# A nanobody against a Pseudomonadota toxin

The target is a toxin from Pseudomonadota, or possibly one domain of it: MRELVKRPRARQDLKDIWRYGFETWGETQADHYLAELDAGMALLREHPALGKARDELRPGYRCLQINEHLVYYLVTPSVIRIVRVLHVRMDPDRHSLSEKNGR

The binder is a nanobody that starts as: QVQLQESGGGSVQAGGSLTLSCAASGYTKGIALSGWFRQAPGKENEGVAAITLLRGTATYADSVKGRFTISRDNAKDTVYLRMNSLKPEDTAIYYCASVLYDRGVGESYIYWGQGTQVTVSS

The two are predicted to dock like this:
């Protein structure tokens, strides 16, 4: 079973999502939203192919939607790597997803 | 621990309808997300539909959009998959999954049902 790891930018995305939720709806709702995101990402360890293939963005990229956010990730032999977590209205080509793929 | 029991599978003619149910029992308080997955003979397991239990947002595989509806009844700890306009390619074993988020540990745990067969004949 692969380990689930998050890039630093994805961890920052999640913090920003929580902060927005806290400022907009309060602590309880922000916590619930993050719990639902975490639950969705947890499925990827058992079903790496759960998200849609997005090879048109970058070879090997996949995308899983949870609520209003898209979880972009890669699958390697040993890890599920969470690259970004972006709101559904954000354009992935305009947000550093394209800039970080060389690493 | 969480136990999941699927029901509602069976055989129908193409164009028919079925409703699957997934009843959760045991420690259900932390379930954050539930979904349906299926495996057809010779195919990989695929996600069919999922619903977040607190916000209630449903997501569907493209192959079932407009035909299948996922819903939940949190008072009964039950999730449903209403399948309309069934096609032979929908034939599969359907599995329920629920993901529990344990706030005390900060970890998620995935629970699976045993599966229920859906067979759609031409």
């Amino acid at each position: 079973m692969r380990e689930l790891v998050k890039r630093p930018r994805a961890r920052q995305d999640l913090k920003d999502i929580w902060r927005y939720g806290f400022e907009t709806w309060g602590e309880t709702q922000a916590d619930h939203y993050l719990a639902e995101l975490d639950a969705g990402m947890a499925l990827l360890r058992e079903h790496p192919a759960l998200g849609k293939a997005r090879d048109e963005l970058r070879p090997g990229y996949r995308c899983l939607q949870i609520n209003e956010h898209l979880v972009y990730y890669l699958v390697t032999p040993s890890v599920i790597r969470i690259v970004r977590v972006l709101h559904v209205r954000m354009d992935p080509d305009r947000h550093s997803l394209s800039e970080k793929n060389g690493r | 621990q969480v136990q999941l029991q699927e029901s509602g599978g069976g055989s129908v003619q193409a164009g028919g309808s079925l409703t699957l149910s997934c009843a959760a029992s045991g420690y259900t308080k932390g379930i954050a997300l539930s979904g349906w997955f299926r495996q057809a003979p010779g195919k990989e397991n695929e996600g069919v539909a999922a619903i977040t239990l607190l916000r209630g947002t449903a997501t569907y595989a493209d192959s079932v959009k407009g035909r299948f509806t996922i819903s939940r009844d949190n008072a009964k700890d039950t999730v449903y998959l209403r399948m309309n306009s069934l096609k032979p390619e929908d034939t599969a074993i359907y599995y329920c999954a629920s993901v529990l988020y344990d706030r005390g540990v900060g970890e998620s745990y995935i629970y699976w049902g045993q599966g229920t067969q859906v067979t759609v004949s031409s």

The site follows a target helix, passes through the loop holding His47 and Lys52, and reaches a strand leading to Asn67. The binder's CDR1 and CDR2 loops lie near the target's Glu36, while CDR3 runs along the helix toward Glu46. Residues are numbered sequentially along each chain, not by an antibody scheme.

All structures and binding outcomes here are computed, and none is measured. Each mutant is built from, and compared with, the incumbent, meaning the best design so far.

## The binder's loops along the helix

If the starting design acquires V99I/R103D, which way does binding move? Downward, the prediction says, so neither edit is kept. In CDR3, Ile99 packs against the target's Ala39 and Leu43 just as valine does. Arg103 forms a salt bridge with the target's Asp31, whereas Asp103 finds no lasting partner. Reversing that charge is a plausible cost, though the edits are not tested separately.

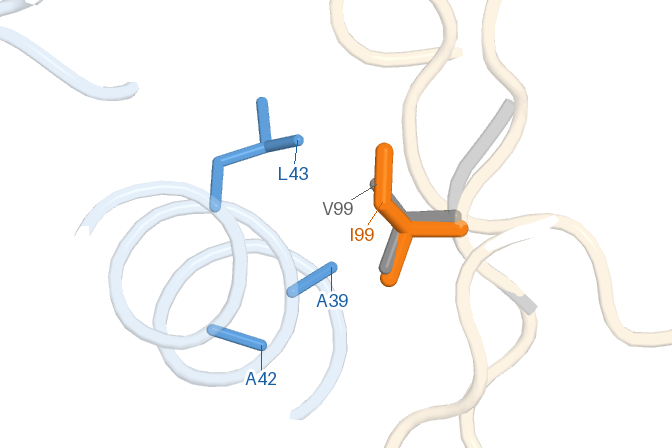
V99I near the target's Ala39, Ala42 and Leu43, with the old side chain gray, the new one orange and target residues blue. Only one of the repeated predictions is pictured each time, with dashes for its possible hydrogen bonds; the text counts only contacts that most of the models share.

Does R55F make this a better binder? Yes, by prediction, and it becomes the incumbent. In CDR2, Phe55 retains arginine's packing against the target's Tyr33, Glu36 and Asn67, along with its backbone hydrogen bond to Glu36. It also reaches the target's Trp25. A flat, nonpolar ring probably suits these aromatic neighbors better than a flexible, charged chain.

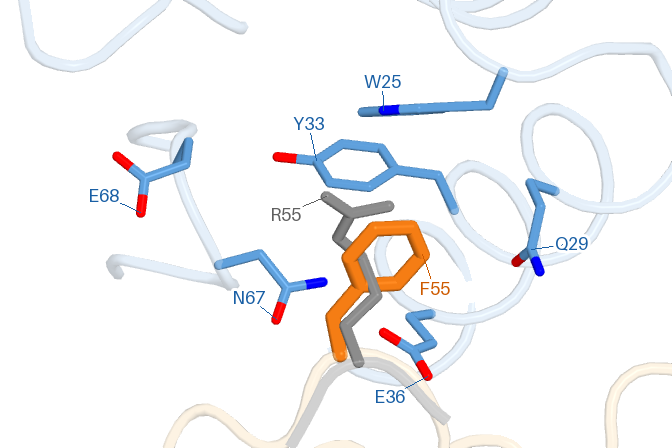
R55F with the target's Trp25, Tyr33, Glu36 and Asn67.

Is T52Y/S108R beneficial, detrimental or neutral? Severely detrimental in the prediction, and both edits are dropped. In the incumbent, CDR2's Thr52 packs against the target's Glu36 and Asn67 and hydrogen-bonds to Asn67, while CDR3's Ser108 hydrogen-bonds to the target's Asp38. The mutant cannot be placed reliably on the target, so its contacts are unknown. Either large replacement might crowd a space that fits a small hydroxyl side chain.

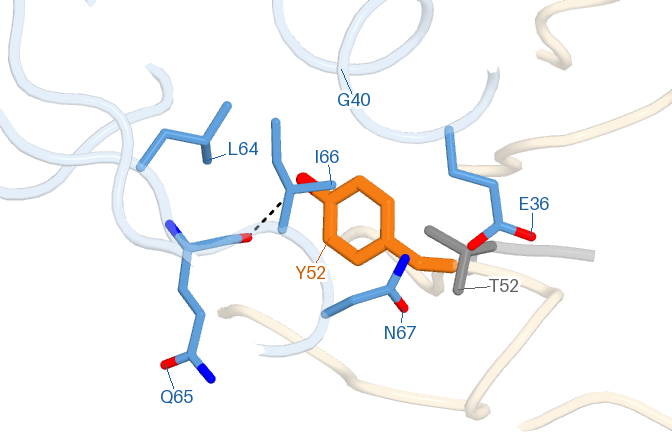
T52Y with the target's Glu36, Ile66 and Asn67.

If the binder carries I110V, does binding get stronger? No, predicted binding stays about the same, and the incumbent stands. In CDR3, valine keeps isoleucine's contacts with the target's Leu43 and Glu46 and adds Ala42. Meanwhile, the binder's Ala32 and Leu33 lose some packing along the helix. Isoleucine's extra carbon appears dispensable.

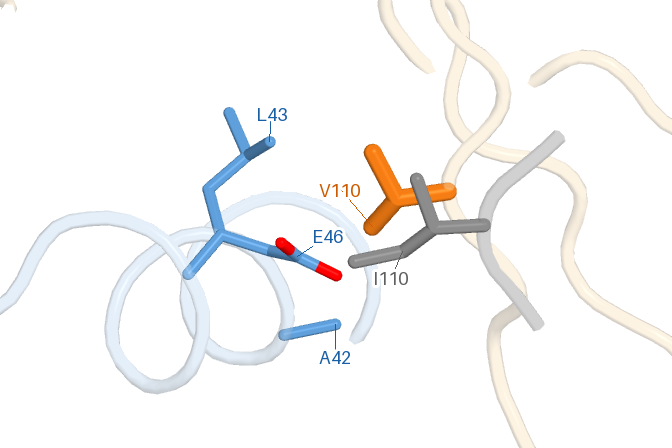
I110V with the target's Ala42, Leu43 and Glu46.

## CDR2 and the target's strand

Does L53M/T57V strengthen the binder's hold? Yes, modelled binding strengthens, and both edits enter the incumbent. Met53 makes the same backbone hydrogen bond to the target's Glu36 as leucine. Val57, shaped like threonine but lacking its hydroxyl, still packs against the target's Asn67 and gives up a hydrogen bond to it.

Elsewhere, the binder's Trp112 gains a hydrogen bond to the target's Glu46, while the binder's Leu33 and Phe55 shed some packing. These mixed changes do not clearly explain the gain or assign it to either edit.

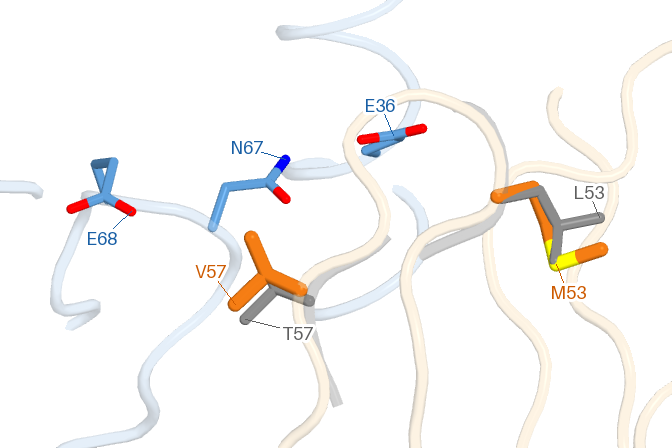
L53M/T57V with the target's Glu36, Asn67 and Glu68.

What is the predicted binding consequence of M53R/T59N? Negligible, so the incumbent is unchanged. Arg53 preserves the backbone bond to the target's Glu36. Where Thr59 only grazes the target's Gln65, Asn59 hydrogen-bonds to that residue's backbone and packs against the target's Leu64. However, the binder's Phe55 loses the target's Trp25 and Tyr33, so gains along the strand may be offset at the aromatic patch.

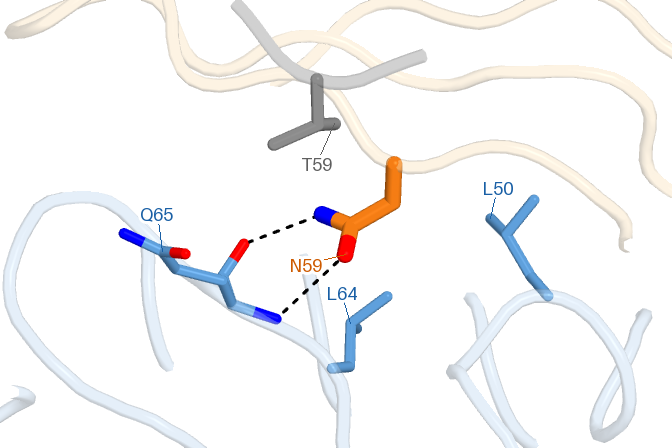
T59N with the target's Leu50, Leu64 and Gln65.

## CDR3 near Leu43 and Glu46

Suppose the present incumbent acquires I110V: which way does binding move? Probably nowhere, as the prediction is essentially flat, and isoleucine stays. Both side chains pack against the target's Leu43 and Glu46, suggesting that valine is long enough to cover this spot.

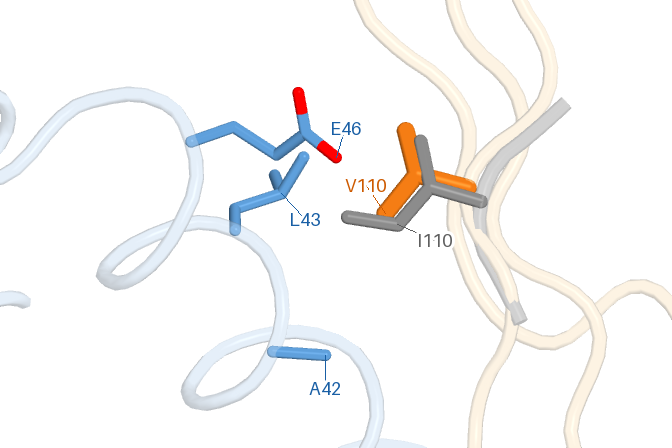
I110V beside the target's Ala42, Leu43 and Glu46.

Does I110A make a better binder? No, a worse one by prediction, and it is set aside. Alanine only brushes the target's Leu43 and Glu46, where isoleucine rests against both. The binder's Leu33 gains the target's Ile66, and a like-charge pairing of the binder's Lys65 with the target's Lys52 disappears, but evidently neither compensates. A lone methyl group seems too short here.

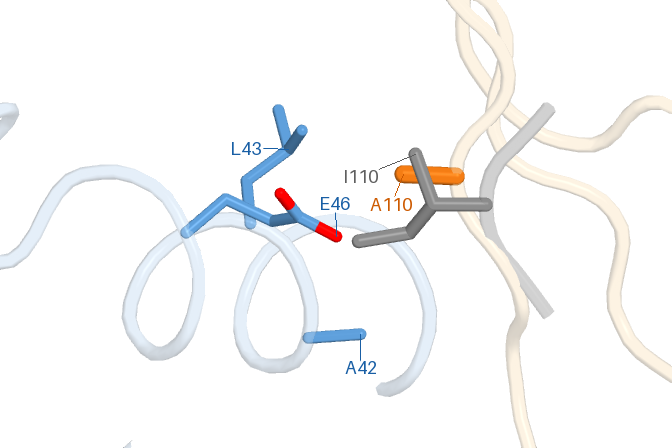
I110A with the target's Ala42, Leu43 and Glu46.

Which describes Y101A/I110Y: beneficial, detrimental or neutral? Detrimental, by a large computed margin, so the incumbent remains. Ala101 keeps tyrosine's contacts with the target's Ala35 and Asp38 and adds Ala39, but offers much less surface. Tyr110 keeps the target's Glu46 and trades Leu43 for packing and a hydrogen bond to the backbone of Ala42.

The binder's Val99 also loses Leu43, and its Trp112 loses the bond to Glu46. The missing ring, the uncovered leucine or both could be responsible.

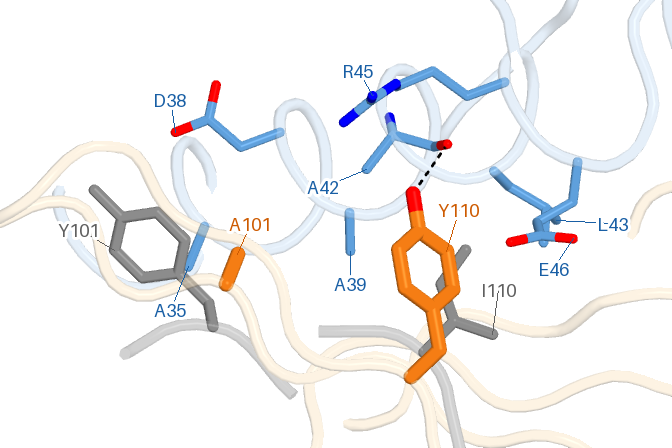
Y101A/I110Y with the target's Ala35, Asp38, Ala42, Leu43 and Glu46.

## The loops around His32 and Glu36

If the binder carries F55R, does binding get stronger? No, it is expected to weaken, and phenylalanine stays. The restored arginine keeps the target's Tyr33 and Asn67, packs against Glu36 and even forms a salt bridge with Glu68, but loses Trp25. Aromatic packing seems worth more here than a charge pair, perhaps because water competes for the charges.

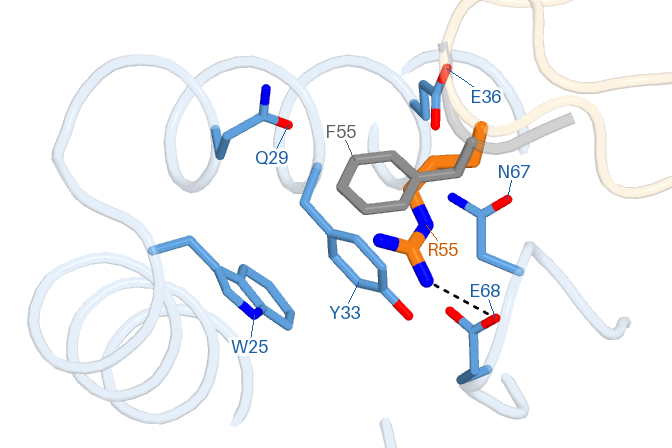
F55R with the target's Trp25, Tyr33, Glu36 and Glu68.

Does L54R/I110H strengthen the hold on the target? No, computed binding stays roughly where it is, and neither edit is adopted. Like leucine, Arg54 packs against the target's His32 and bonds to Glu36 through its backbone. His110 retains the target's Leu43 and Glu46, adds Ala42 and hydrogen-bonds to Glu46. The binder's Tyr101 and Arg103 gain packing too, so extra contacts need not mean a better design.

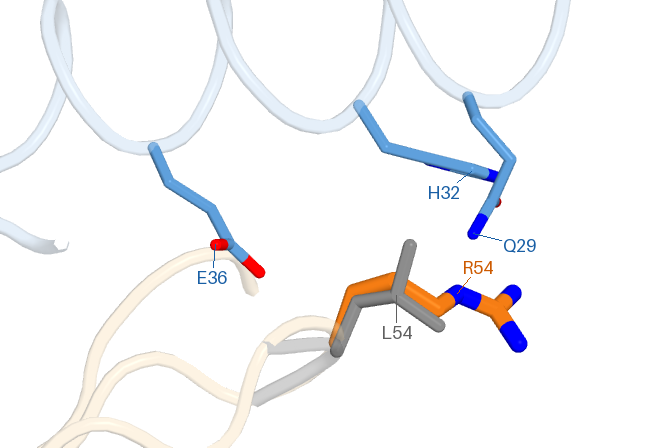
L54R with the target's Gln29, His32 and Glu36.

What, in brief, does A32T do to predicted binding? It causes a steep decline and is discarded. In CDR1, Ala32 sits against the target's Glu36, whereas threonine makes only glancing contact with Ala35, Glu36 and Ala39. Branching so close to the backbone may stop the loop from settling against the helix.

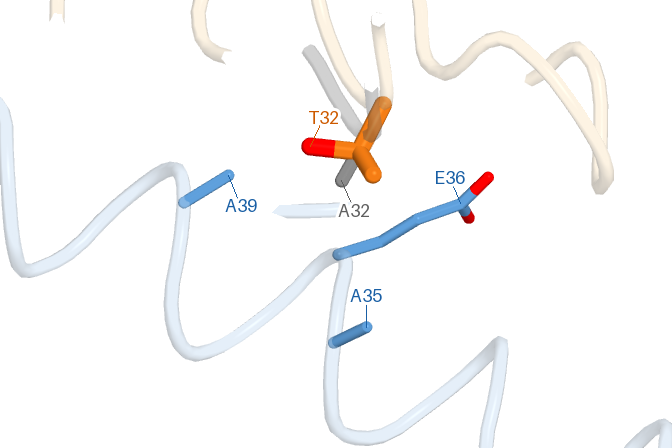
A32T with the target's Ala35, Glu36 and Ala39.

With L54T/F55I in the incumbent, which direction does binding take? Sharply downward in the prediction, so the pair is dropped. Thr54 keeps leucine's contacts with the target's His32 and Glu36 and adds another hydrogen bond to Glu36. Ile55 keeps the target's Tyr33 and Asn67 but misses Trp25. Losing the ring is a likely contributor, although threonine may share the cost.

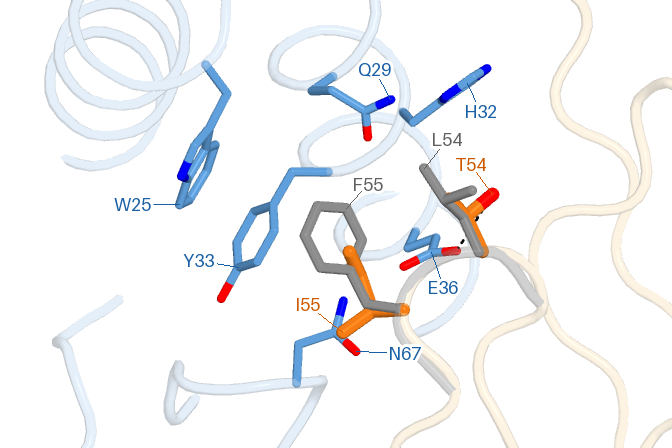
L54T/F55I with the target's Trp25, His32, Tyr33 and Glu36.

Is the binder better with L33I/S108H? No, it is predicted to be worse, and the incumbent holds. CDR1's Leu33 only skims the helix, while Ile33 packs against the target's Ala39 and Ile66. His108 replaces serine's hydrogen bond to the target's Asp38 with packing against Asp38, Ala39 and Ala42.

The binder's Tyr101 loses its grip on the target's Ala35 and Asp38, and the binder's Trp112 loses its bond to Glu46. Histidine may displace its CDR3 neighbors, but the pair does not isolate that effect.

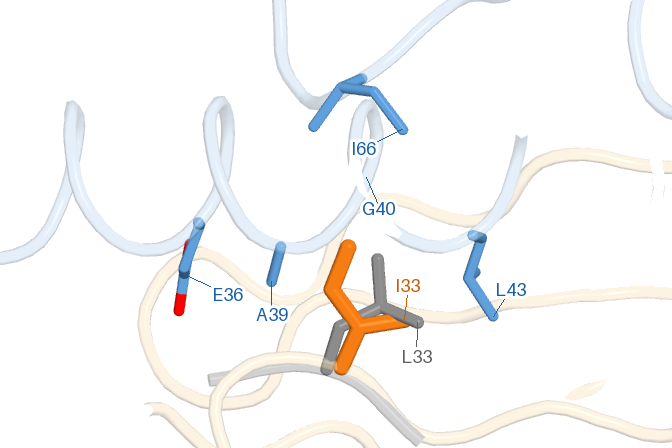
L33I with the target's Ala39, Leu43 and Ile66.

Would A32F count as beneficial, detrimental or neutral? Detrimental, as modelled, so alanine stays. Phenylalanine keeps the contact with the target's Glu36 and adds His32 and Ala35, so the contacts alone do not explain the decline. Both replacements suggest limited room, but the larger phenylalanine costs less than threonine, so shape probably matters as well.

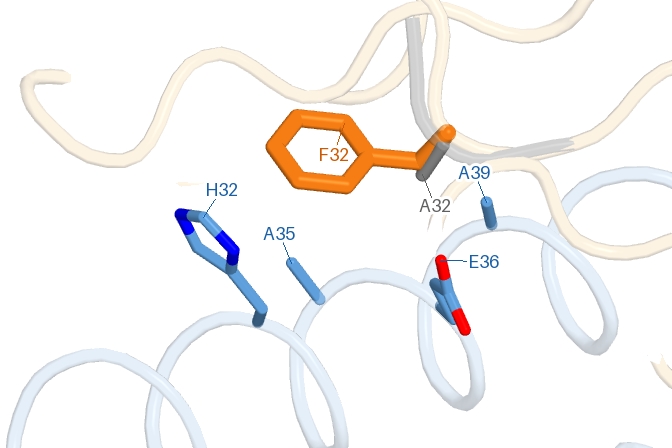
A32F with the target's His32, Ala35 and Glu36.

Would a binder carrying F55L bind more strongly? No, predicted binding weakens greatly, and the edit is not kept. Leu55 still touches the target's Tyr33 and Asn67, but loses Trp25 and the backbone bond to Glu36. The binder's Trp112 also loses its bond to the target's Glu46. Being nonpolar is apparently not enough at position 55, where the ring's reach and flatness seem to count.

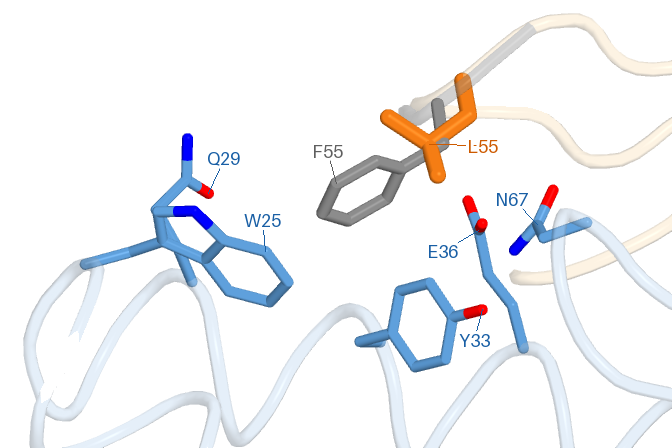
F55L with the target's Trp25, Tyr33, Glu36 and Asn67.

Does L54Y/I110V strengthen how the binder holds the target? Yes, the prediction improves, and this mutant becomes the incumbent. Tyr54 keeps leucine's contacts with the target's His32 and Glu36, and adds both packing and a hydrogen bond to Gln29. The binder's Phe55 now touches Gln29 too. Val110 covers the target's Leu43 and Glu46 as isoleucine does. Since I110V alone makes little difference on the same incumbent, tyrosine probably supplies the gain.

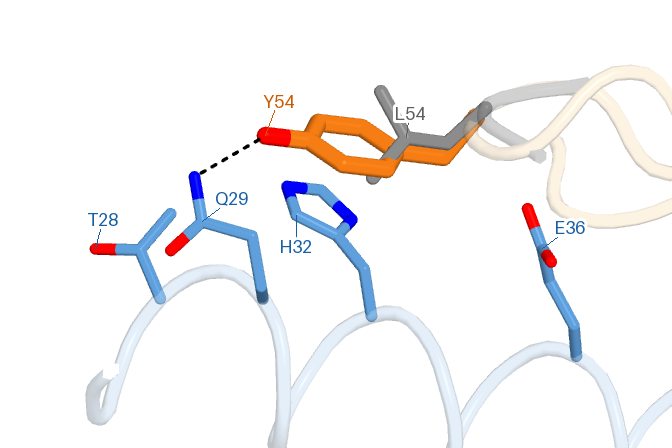
L54Y with the target's Thr28, Gln29, His32 and Glu36.

## The whole interface

The best design overall carries L53M/L54Y/R55F/T57V/I110V. It is predicted to bind far better than the start, and its interface is modelled with confidence.

Its sequence is: QVQLQESGGGSVQAGGSLTLSCAASGYTKGIALSGWFRQAPGKENEGVAAITMYFGVATYADSVKGRFTISRDNAKDTVYLRMNSLKPEDTAIYYCASVLYDRGVGESYVYWGQGTQVTVSS

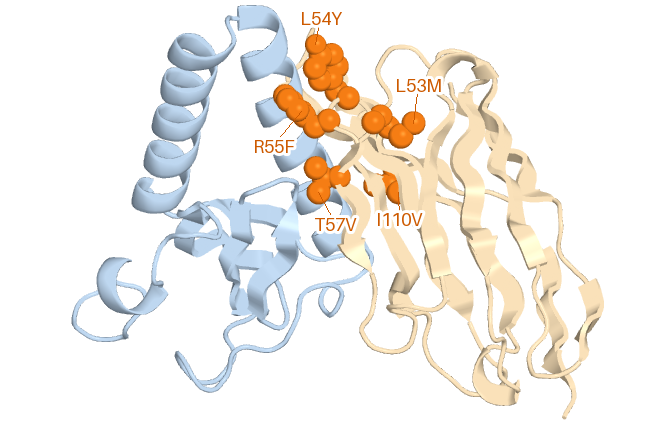
The final complex, with the target pale blue, the binder pale orange and side chains that differ from the start as orange spheres.

The predictions favor aromatic side chains in CDR2: phenylalanine at binder position 55 against the target's Trp25 and Tyr33, and tyrosine at 54 against its Gln29 and His32. Beside them, the backbone of binder residues 53 to 55 hydrogen-bonds to the target's Glu36. Met53 and Val57 are favored as a pair, and alanine is the best residue tried at binder position 32.

In CDR3, the predictions favor a medium-sized side chain, such as valine or isoleucine, at position 110, joining the binder's Val99 over the target's Leu43. The binder's Thr52, Tyr101, Arg103 and Ser108 are sensible to keep, although the evidence for each comes only from paired edits.

The predictions argue against removing the ring at 55, enlarging Ala32, shrinking 110 to alanine, or placing bulky residues at both 52 and 108. They also give little reason to chase a new hydrogen bond or salt bridge at the expense of packing on the target's Trp25 or Leu43.